Biochemist: The site on the ribosome assembly RNA-binding protein YhbY, from Gammaproteobacteria, is mostly helical and mixes charged side chains with hydrophobic ones. How can a nanobody cover the greasy parts while satisfying the polar groups beside them?

The target sequence is: MELSERQKRYLRALGHRLQPVVRLGAAGASEAVVQELDRALAHHELLKVKVRAADRRQRDALLARLCEATGAALVLRIGHTALLYRPRPEDPRIKLPPP

The starting nanobody is: QVQLQESGGGLVQAGGSLRLSCAASGNISSIILMGWYRQAPGKERELVASITSSGYRKYADSVKGRFTISRDNAKNTVYLQMNSLKPEDTAVYYCAAVSSFRGDRPVYGPEGMDYWGQGTQVTVSS

Folding the sequences together gives this model.
């Protein structure tokens, strides 16, 4: 999904104090971890993941692939932490501002 | 191994409806998502719709509002309800599943799918 800069700023503020709910190691993510992330997004809509990889390129590629597989948007990445967003389709709990 | 069995294809007039089914069997616990692809004559296989284990749905722009993907977890079956069918929807429809995340291949490209069904023909006449 695509988010405007206004929407990203809103989500960053909302997620500022969140703790990571999913962790990925240097070997990447298993199918079980992807399924866990999928369930967590359905429940929380906005969450943090901790991603450890061998280098920045591998970390960014893993995050892109995780977002592709789950439909999540990457709101923010700082170091090994990424803030992901995926709204519920019918009645999102988080109400985004206009684009 | 996972086996995918499609059913429900056929001939229908424009404006009509069809419902496709895809039953999954075998080692299904590792499936991350399932979906439908279609291939029209002379064209490449393209994503129509997908659904994750939690029920997150993705649709091609050309079918949004007309097609609905759903799943019945008790039967391990995914459905594609196709409404307001158009002649350009004519294609072979394939069920597909992803069960391996490791690697760097695109998830939704044909090379990202681990399992394919045999295909079912959908023909929409004007």
């Amino acid at each position: 999904m695509e988010l405007s800069e206004r929407q990203k700023r809103y989500l960053r503020a909302l997620g500022h104090r969140l703790q990571p709910v999913v962790r990925l190691g240097a070997a990447g993510a298993s199918e079980a971890v992807v399924q866990e992330l999928d369930r967590a997004l359905a429940h929380h809509e906005l969450l943090k993941v901790k991603v450890r990889a061998a280098d920045r390129r591998q970390r960014d590629a893993l995050l892109a692939r995780l977002c592709e597989a789950t439909g999540a948007a990457l709101v923010l990445r700082i170091g090994h932490t990424a803030l992901l967003y995926r709204p519920r389709p019918e009645d999102p709990r988080i109400k985004l501002p206009p684009p | 191994q996972v086996q995918l069995q499609e059913s429900g294809g056929g001939l229908v007039q424009a404006g009509g409806s069809l419902r496709l089914s895809c039953a999954a069997s075998g080692n299904i616990s590792s499936i991350i998502l399932m979906g439908w692809y279609r291939q029209a004559p002379g064209k490449e296989r393209e994503l129509v719709a997908s659904i994750t284990s939690s029920g997150y749905r993705k649709y091609a722009d050309s079918v949004k509002g007309r097609f609905t993907i759903s799943r019945d977890n008790a039967k391990n079956t995914v459905y594609l309800q196709m409404n307001s069918l158009k002649p350009e929807d004519t294609a072979v429809y394939y069920c597909a599943a992803v069960s391996s995340f490791r690697g760097d291949r695109p998830v939704y490209g044909p090379e990202g799918m681990d399992y394919w069904g045999q295909g079912t023909q959908v023909t929409v006449s004007s």

Structural biologist: Every structure and binding outcome here is a prediction from modelled complexes, not a measurement. Numbering runs sequentially along each chain, without an antibody scheme. Each mutation is in the nanobody, and each mutant is compared with the template, the best design so far.

Biochemist: Estimate whether S29→L, D104→Q and Y108→K together improve, impair or maintain binding.

Structural biologist: They likely impair it severely. In the template, the backbone of S29 in CDR1 hydrogen-bonds to target Q35. In CDR3, Y108 rests against target E68, and D104 has no steady partner. The mutant cannot be placed reliably, so no single mutation can be blamed.

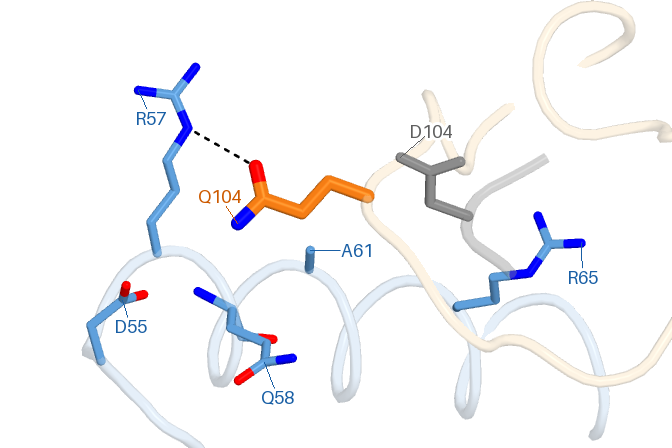
D104→Q near target Q58, A61 and R65, with the old side chain gray, the new one orange and target residues blue. Here and below, any dashes link polar atoms that lie close in one sampled model; the text follows the consensus of the predictions, so the two can differ.

Biochemist: Should S99→V with G103→L be considered a gain-of-binding mutant?

Structural biologist: Yes, it is predicted to gain binding, and becomes the template. Position 99 only grazes target E31 either way. L103 keeps glycine's backbone hydrogen bond to target R65 and adds packing against L62 and R65, while binder Y108 gains a backbone bond to target E68. Leucine's extra nonpolar surface is a plausible cause, though it isn't isolated.

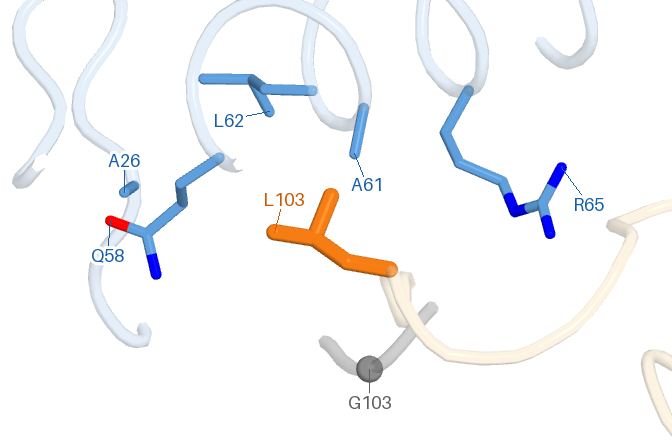
G103→L beside target L62 and R65.

Biochemist: Compared with the template, does L33→A with Y56→H bind better?

Structural biologist: No, predicted binding is on a par, and the template stays. Alanine gives up L33's faint touch on target A69. In CDR2, Y56 covers target T70, G71 and R86, whereas the smaller histidine keeps only R86. New contacts from binder V107 to target R65 and binder Y108 to target A69 may compensate.

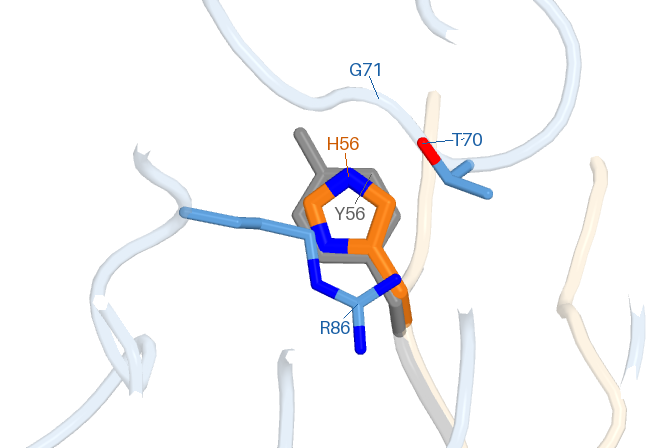
Y56→H near target T70, G71 and R86.

Biochemist: What do you estimate S54→Q does to binding?

Structural biologist: It likely impairs it greatly. S54 in CDR2 sits against target D38, bonds to it through the backbone, and makes side-chain hydrogen bonds to D38 and R86. With glutamine, no dependable complex emerges. I infer that a short hydroxyl fits between these charges and a longer side chain doesn't, even a polar one.

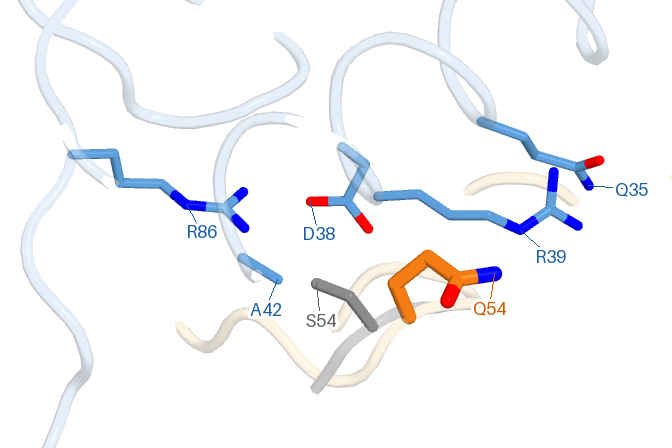
S54→Q near target D38 and R86.

Biochemist: Does I32→F with S100→G and V107→L count as a gain?

Structural biologist: No, the predicted loss is large. I32 lies against target E31 and V34, V107 against target E68 and A69 with a backbone bond to E68, and S100 has no lasting contact. The mutant finds no convincing pose. Bulkier side chains might crowd the helices, or glycine might loosen CDR3.

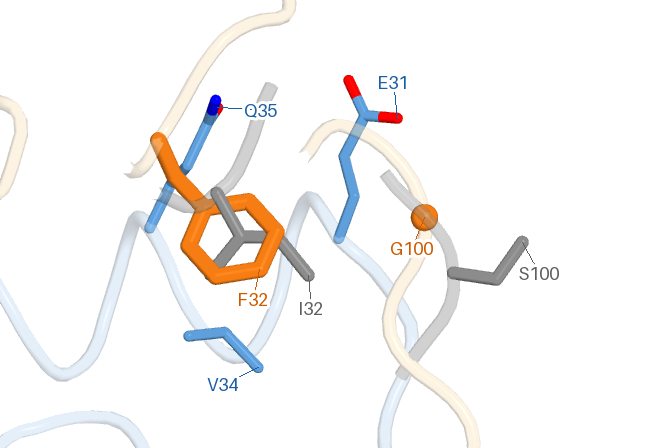
I32→F and S100→G near target E31, V34 and Q35.

Biochemist: Against the template, is binding improved by S53→P?

Structural biologist: Yes, predicted binding improves, and this becomes the template. The contacts don't explain it well. Serine's backbone bond to target D38 gives way to a light touch, and binder Y56 leaves target T70, although binder I32 picks up target Q35. Proline restricts the backbone, so it may hold CDR2 in a suitable shape.

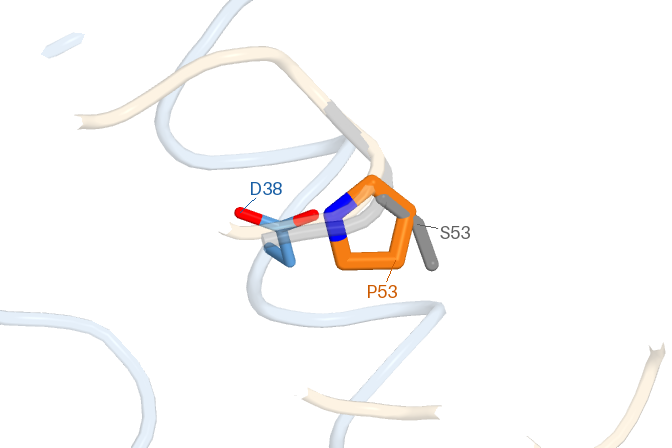
S53→P beside target D38.

Biochemist: Estimate the effect of F101→L.

Structural biologist: It likely maintains binding, so the template keeps phenylalanine. F101 in CDR3 nestles among target A29, V34, L62, R65, L66 and A69, a largely hydrophobic patch. Leucine misses A29 and L62 but holds the rest. Binder L103 meanwhile gains target A61 and loses its backbone bond to R65. Apparently a sizeable nonpolar group suffices without being aromatic.

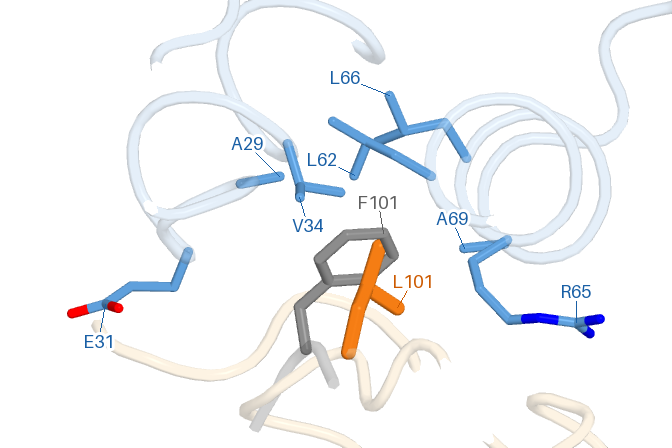
F101→L among target A29, V34, L62, R65, L66 and A69.

Biochemist: Should R105→H with P106→N be considered a gain?

Structural biologist: No, it is predicted to lose binding. Position 105 retains its backbone bond to target R65. P106 merely brushes target R65 and E68, while asparagine lies against E68 and hydrogen-bonds to it; binder Y108 also bonds to that residue's backbone. These additions don't account for a loss. Giving up proline's rigidity or arginine's charge might.

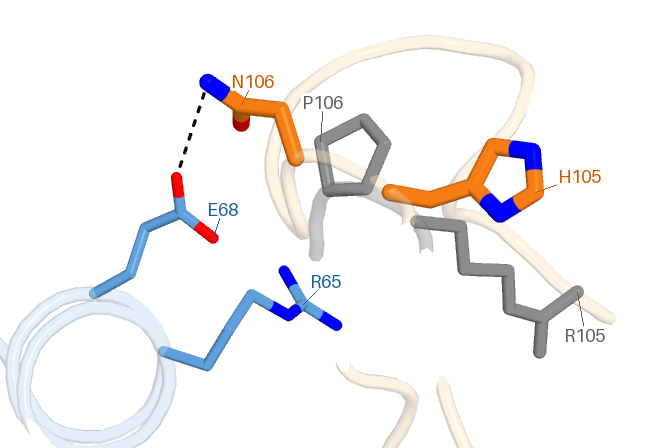
R105→H and P106→N near target R65 and E68.

Biochemist: Does combining Y56→I, F101→P and V107→T improve on the template?

Structural biologist: No, predicted binding declines sharply. Y56's contact with target G71 and R86, F101's hydrophobic seat and V107's packing on target R65, E68 and A69 are all altered at once, and no credible pose results. Lost nonpolar surface could be responsible, as could proline distorting CDR3.

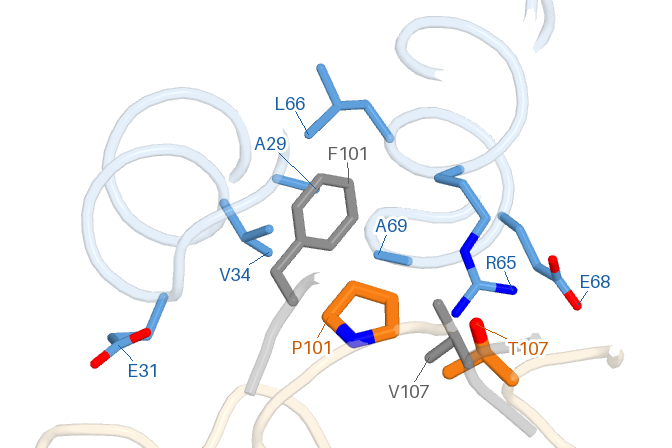
F101→P and V107→T near target V34, R65, L66, E68 and A69.

Biochemist: Would S54→R improve, impair or maintain binding?

Structural biologist: It likely impairs it badly. Serine's hydrogen bonds to target D38 and R86 are replaced by no identifiable binding mode. Arginine could in principle pair with D38, but it also brings positive charge near R86. Since neutral glutamine fares poorly too, size is the simpler explanation.

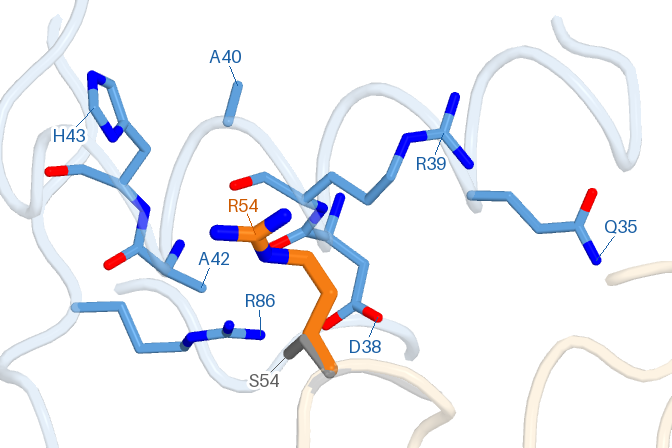
S54→R laid onto the template's pose, near target D38, R39 and R86.

Biochemist: Is S30→T with R105→W a gain-of-binding mutant?

Structural biologist: No, it loses binding in the prediction. Position 30 still skims target E31 and Q35, position 105 keeps its backbone bond to target R65, and binder Y108 adds a bond to target E68's backbone. The contacts offer no explanation. Both mutants replacing R105 decline, which hints that arginine helps, but each carries another mutation.

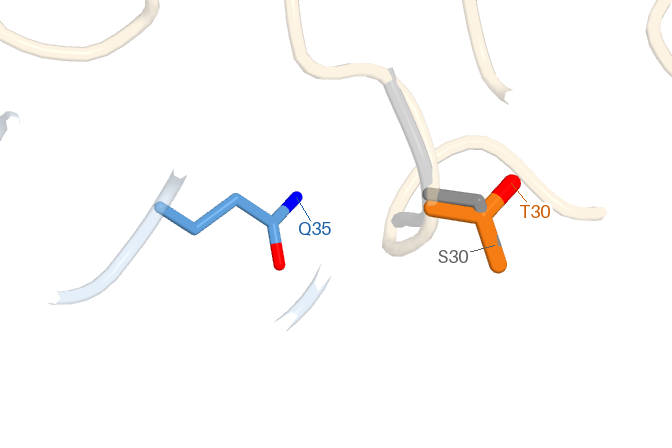
S30→T beside target Q35.

Biochemist: Compared with the template, do S54→R, G55→V and Y56→L together bind better?

Structural biologist: No, predicted binding falls steeply. S54 bridges target D38 and R86, Y56 covers target G71 and R86, and G55 has no stable contact. The mutant has no trustworthy placement. S54→R does that by itself, so we learn little about the other mutations.

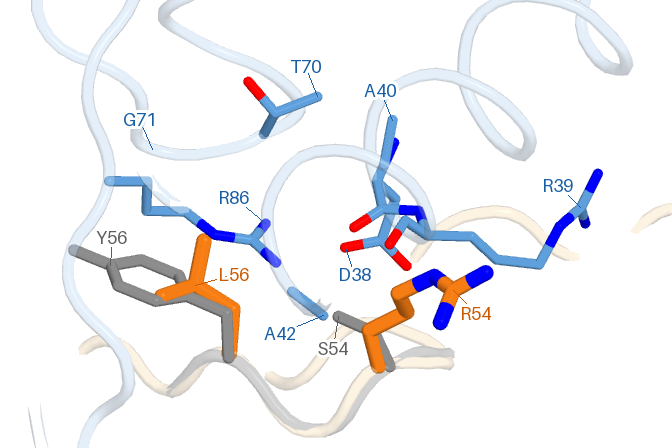
S54→R and Y56→L laid onto the template's pose, near target D38, G71 and R86.

Biochemist: What is your estimate for T52→E?

Structural biologist: It likely impairs binding severely. T52 in CDR2 sits against target D38 and hydrogen-bonds to it, whereas the glutamate mutant cannot be positioned with confidence. Trading a compact hydroxyl for a longer, negative side chain probably removes that bond and brings like charges together.

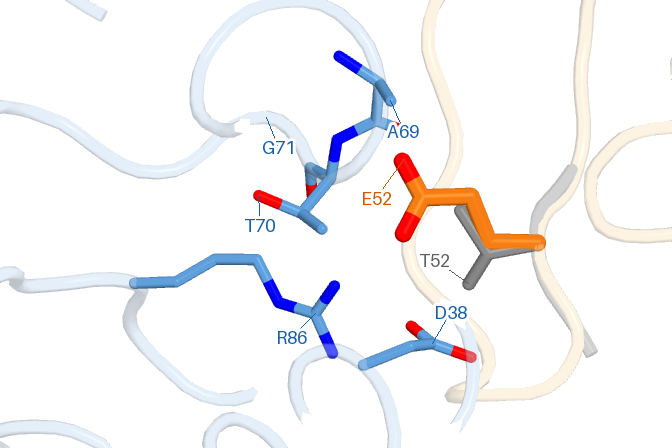
T52→E laid onto the template's pose, near target D38 and R86.

Biochemist: Should T52→H with Y56→D and F101→K be considered a gain?

Structural biologist: No, a large loss is predicted. The threonine bonded to target D38 becomes bulkier, and the rings against target R86 and the hydrophobic patch both become charged groups. No reliable complex forms in the model, and any of these mutations could be responsible.

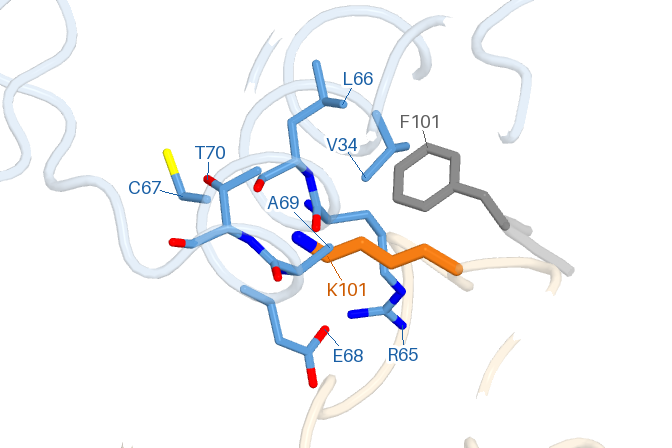
F101→K laid onto the template's pose, near target V34, L66 and A69.

Biochemist: Against the template, is binding improved by Y56→W, V98→L and L103→K?

Structural biologist: Yes, predicted binding improves, and all three enter the template. W56 keeps tyrosine's contacts with target G71 and R86, and position 98 still has no steady partner. K103 retains target L62 and reaches Q58, but lacks leucine's backbone bond to R65. Binder L33 settles onto target A69, while binder I32 loses target Q35 and binder R105 its bond to target R65.

Tryptophan's broad ring may suit the flat end of arginine, and lysine's methylenes can pack much as leucine does. The credit can't be divided, though.

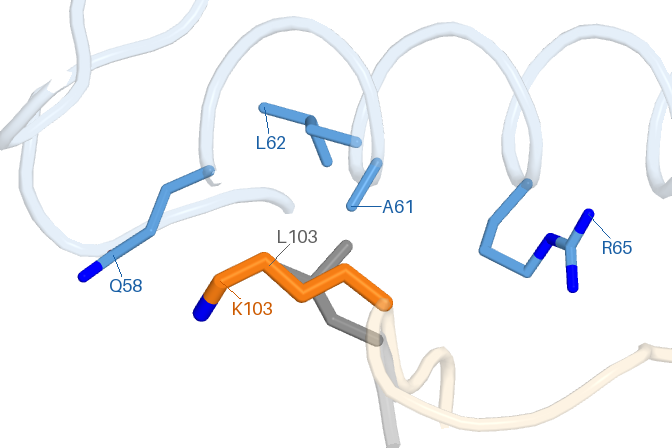
L103→K near target Q58, L62 and R65.

Biochemist: Estimate whether F101→K alone improves, impairs or maintains binding.

Structural biologist: It likely impairs it greatly. Lysine abandons the hydrophobic patch and lies against target E31. Binder K103 loses target Q58 and L62, and binder L33 loses target A69. Regained contacts, from binder I32 to target Q35 and binder R105 and V107 to target R65, don't make up for it. Given that leucine is tolerated, the cost of burying a charge is the probable cause.

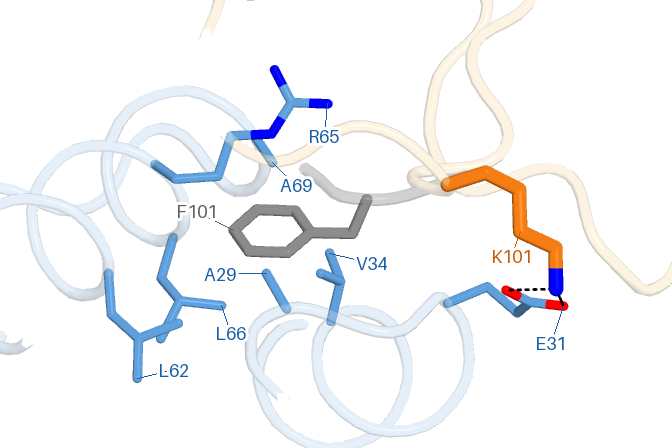
F101→K near target E31, V34, L62 and L66.

Biochemist: Does F101→G with K103→S and P106→D count as a gain?

Structural biologist: No, it is predicted to lose binding heavily. The ring in the hydrophobic patch disappears, the chain reaching target Q58 and L62 shortens, and the proline grazing target R65 and E68 turns acidic. No pose is convincing. An emptied patch would fit the other results at 101, but these mutations aren't separated.

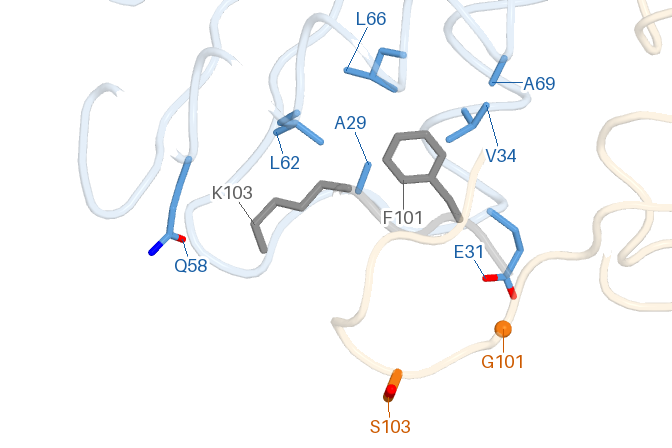
F101→G and K103→S laid onto the template's pose, near target V34, Q58, L62 and L66.

Biochemist: Does L33→M with T52→W bind better than the template?

Structural biologist: No, predicted binding declines greatly. Methionine loses leucine's contact with target A69, and tryptophan exchanges threonine's bond to target D38 for packing on V34 and A69. Binder S29 and I31 lose their backbone bonds to target Q35, binder I32 shifts from target V34 to Q35, and binder F101 adds contacts with target E31. The bulky ring may displace CDR1, although methionine could contribute.

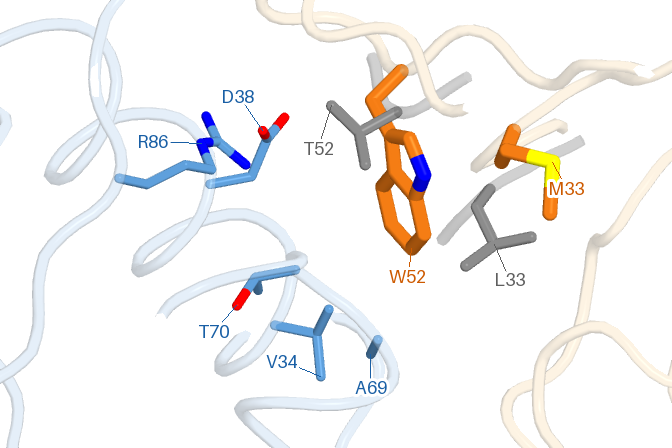
L33→M and T52→W near target V34, D38 and A69.

Biochemist: Which design is best overall?

Structural biologist: The template carrying S53→P, Y56→W, V98→L, S99→V and G103→K, the last by way of leucine. It is predicted to bind far better than the start, with a confidently modelled interface.

Its sequence is: QVQLQESGGGLVQAGGSLRLSCAASGNISSIILMGWYRQAPGKERELVASITPSGWRKYADSVKGRFTISRDNAKNTVYLQMNSLKPEDTAVYYCAALVSFRKDRPVYGPEGMDYWGQGTQVTVSS

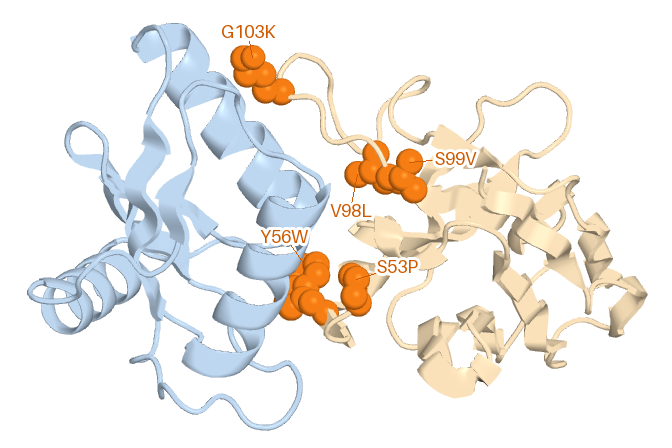
The final complex, with the target pale blue, the binder pale orange and side chains that differ from the start as orange spheres.

Biochemist: So what does this target want from a binder?

Structural biologist: The predictions favor small hydroxyl side chains at binder 52 and 54, bonding to target D38 and, from 54, R86, with proline between them. They also favor a substantial hydrophobic group at binder 101, phenylalanine or leucine, against target V34, L66 and A69.

Less firmly, since these mutations come in groups, they favor an aromatic ring at binder 56 against target R86 and a long side chain at binder 103 against target L62. The best design also keeps CDR1's backbone bonds to target Q35, I32 and L33 against the target's helices, and V107 and Y108 against target E68.

The predictions argue against lengthening binder 54, placing an acid or probably a bulky ring at 52, and putting a charge at 101. Extra hydrogen bonds around the edge of the site are no guarantee of better predicted binding.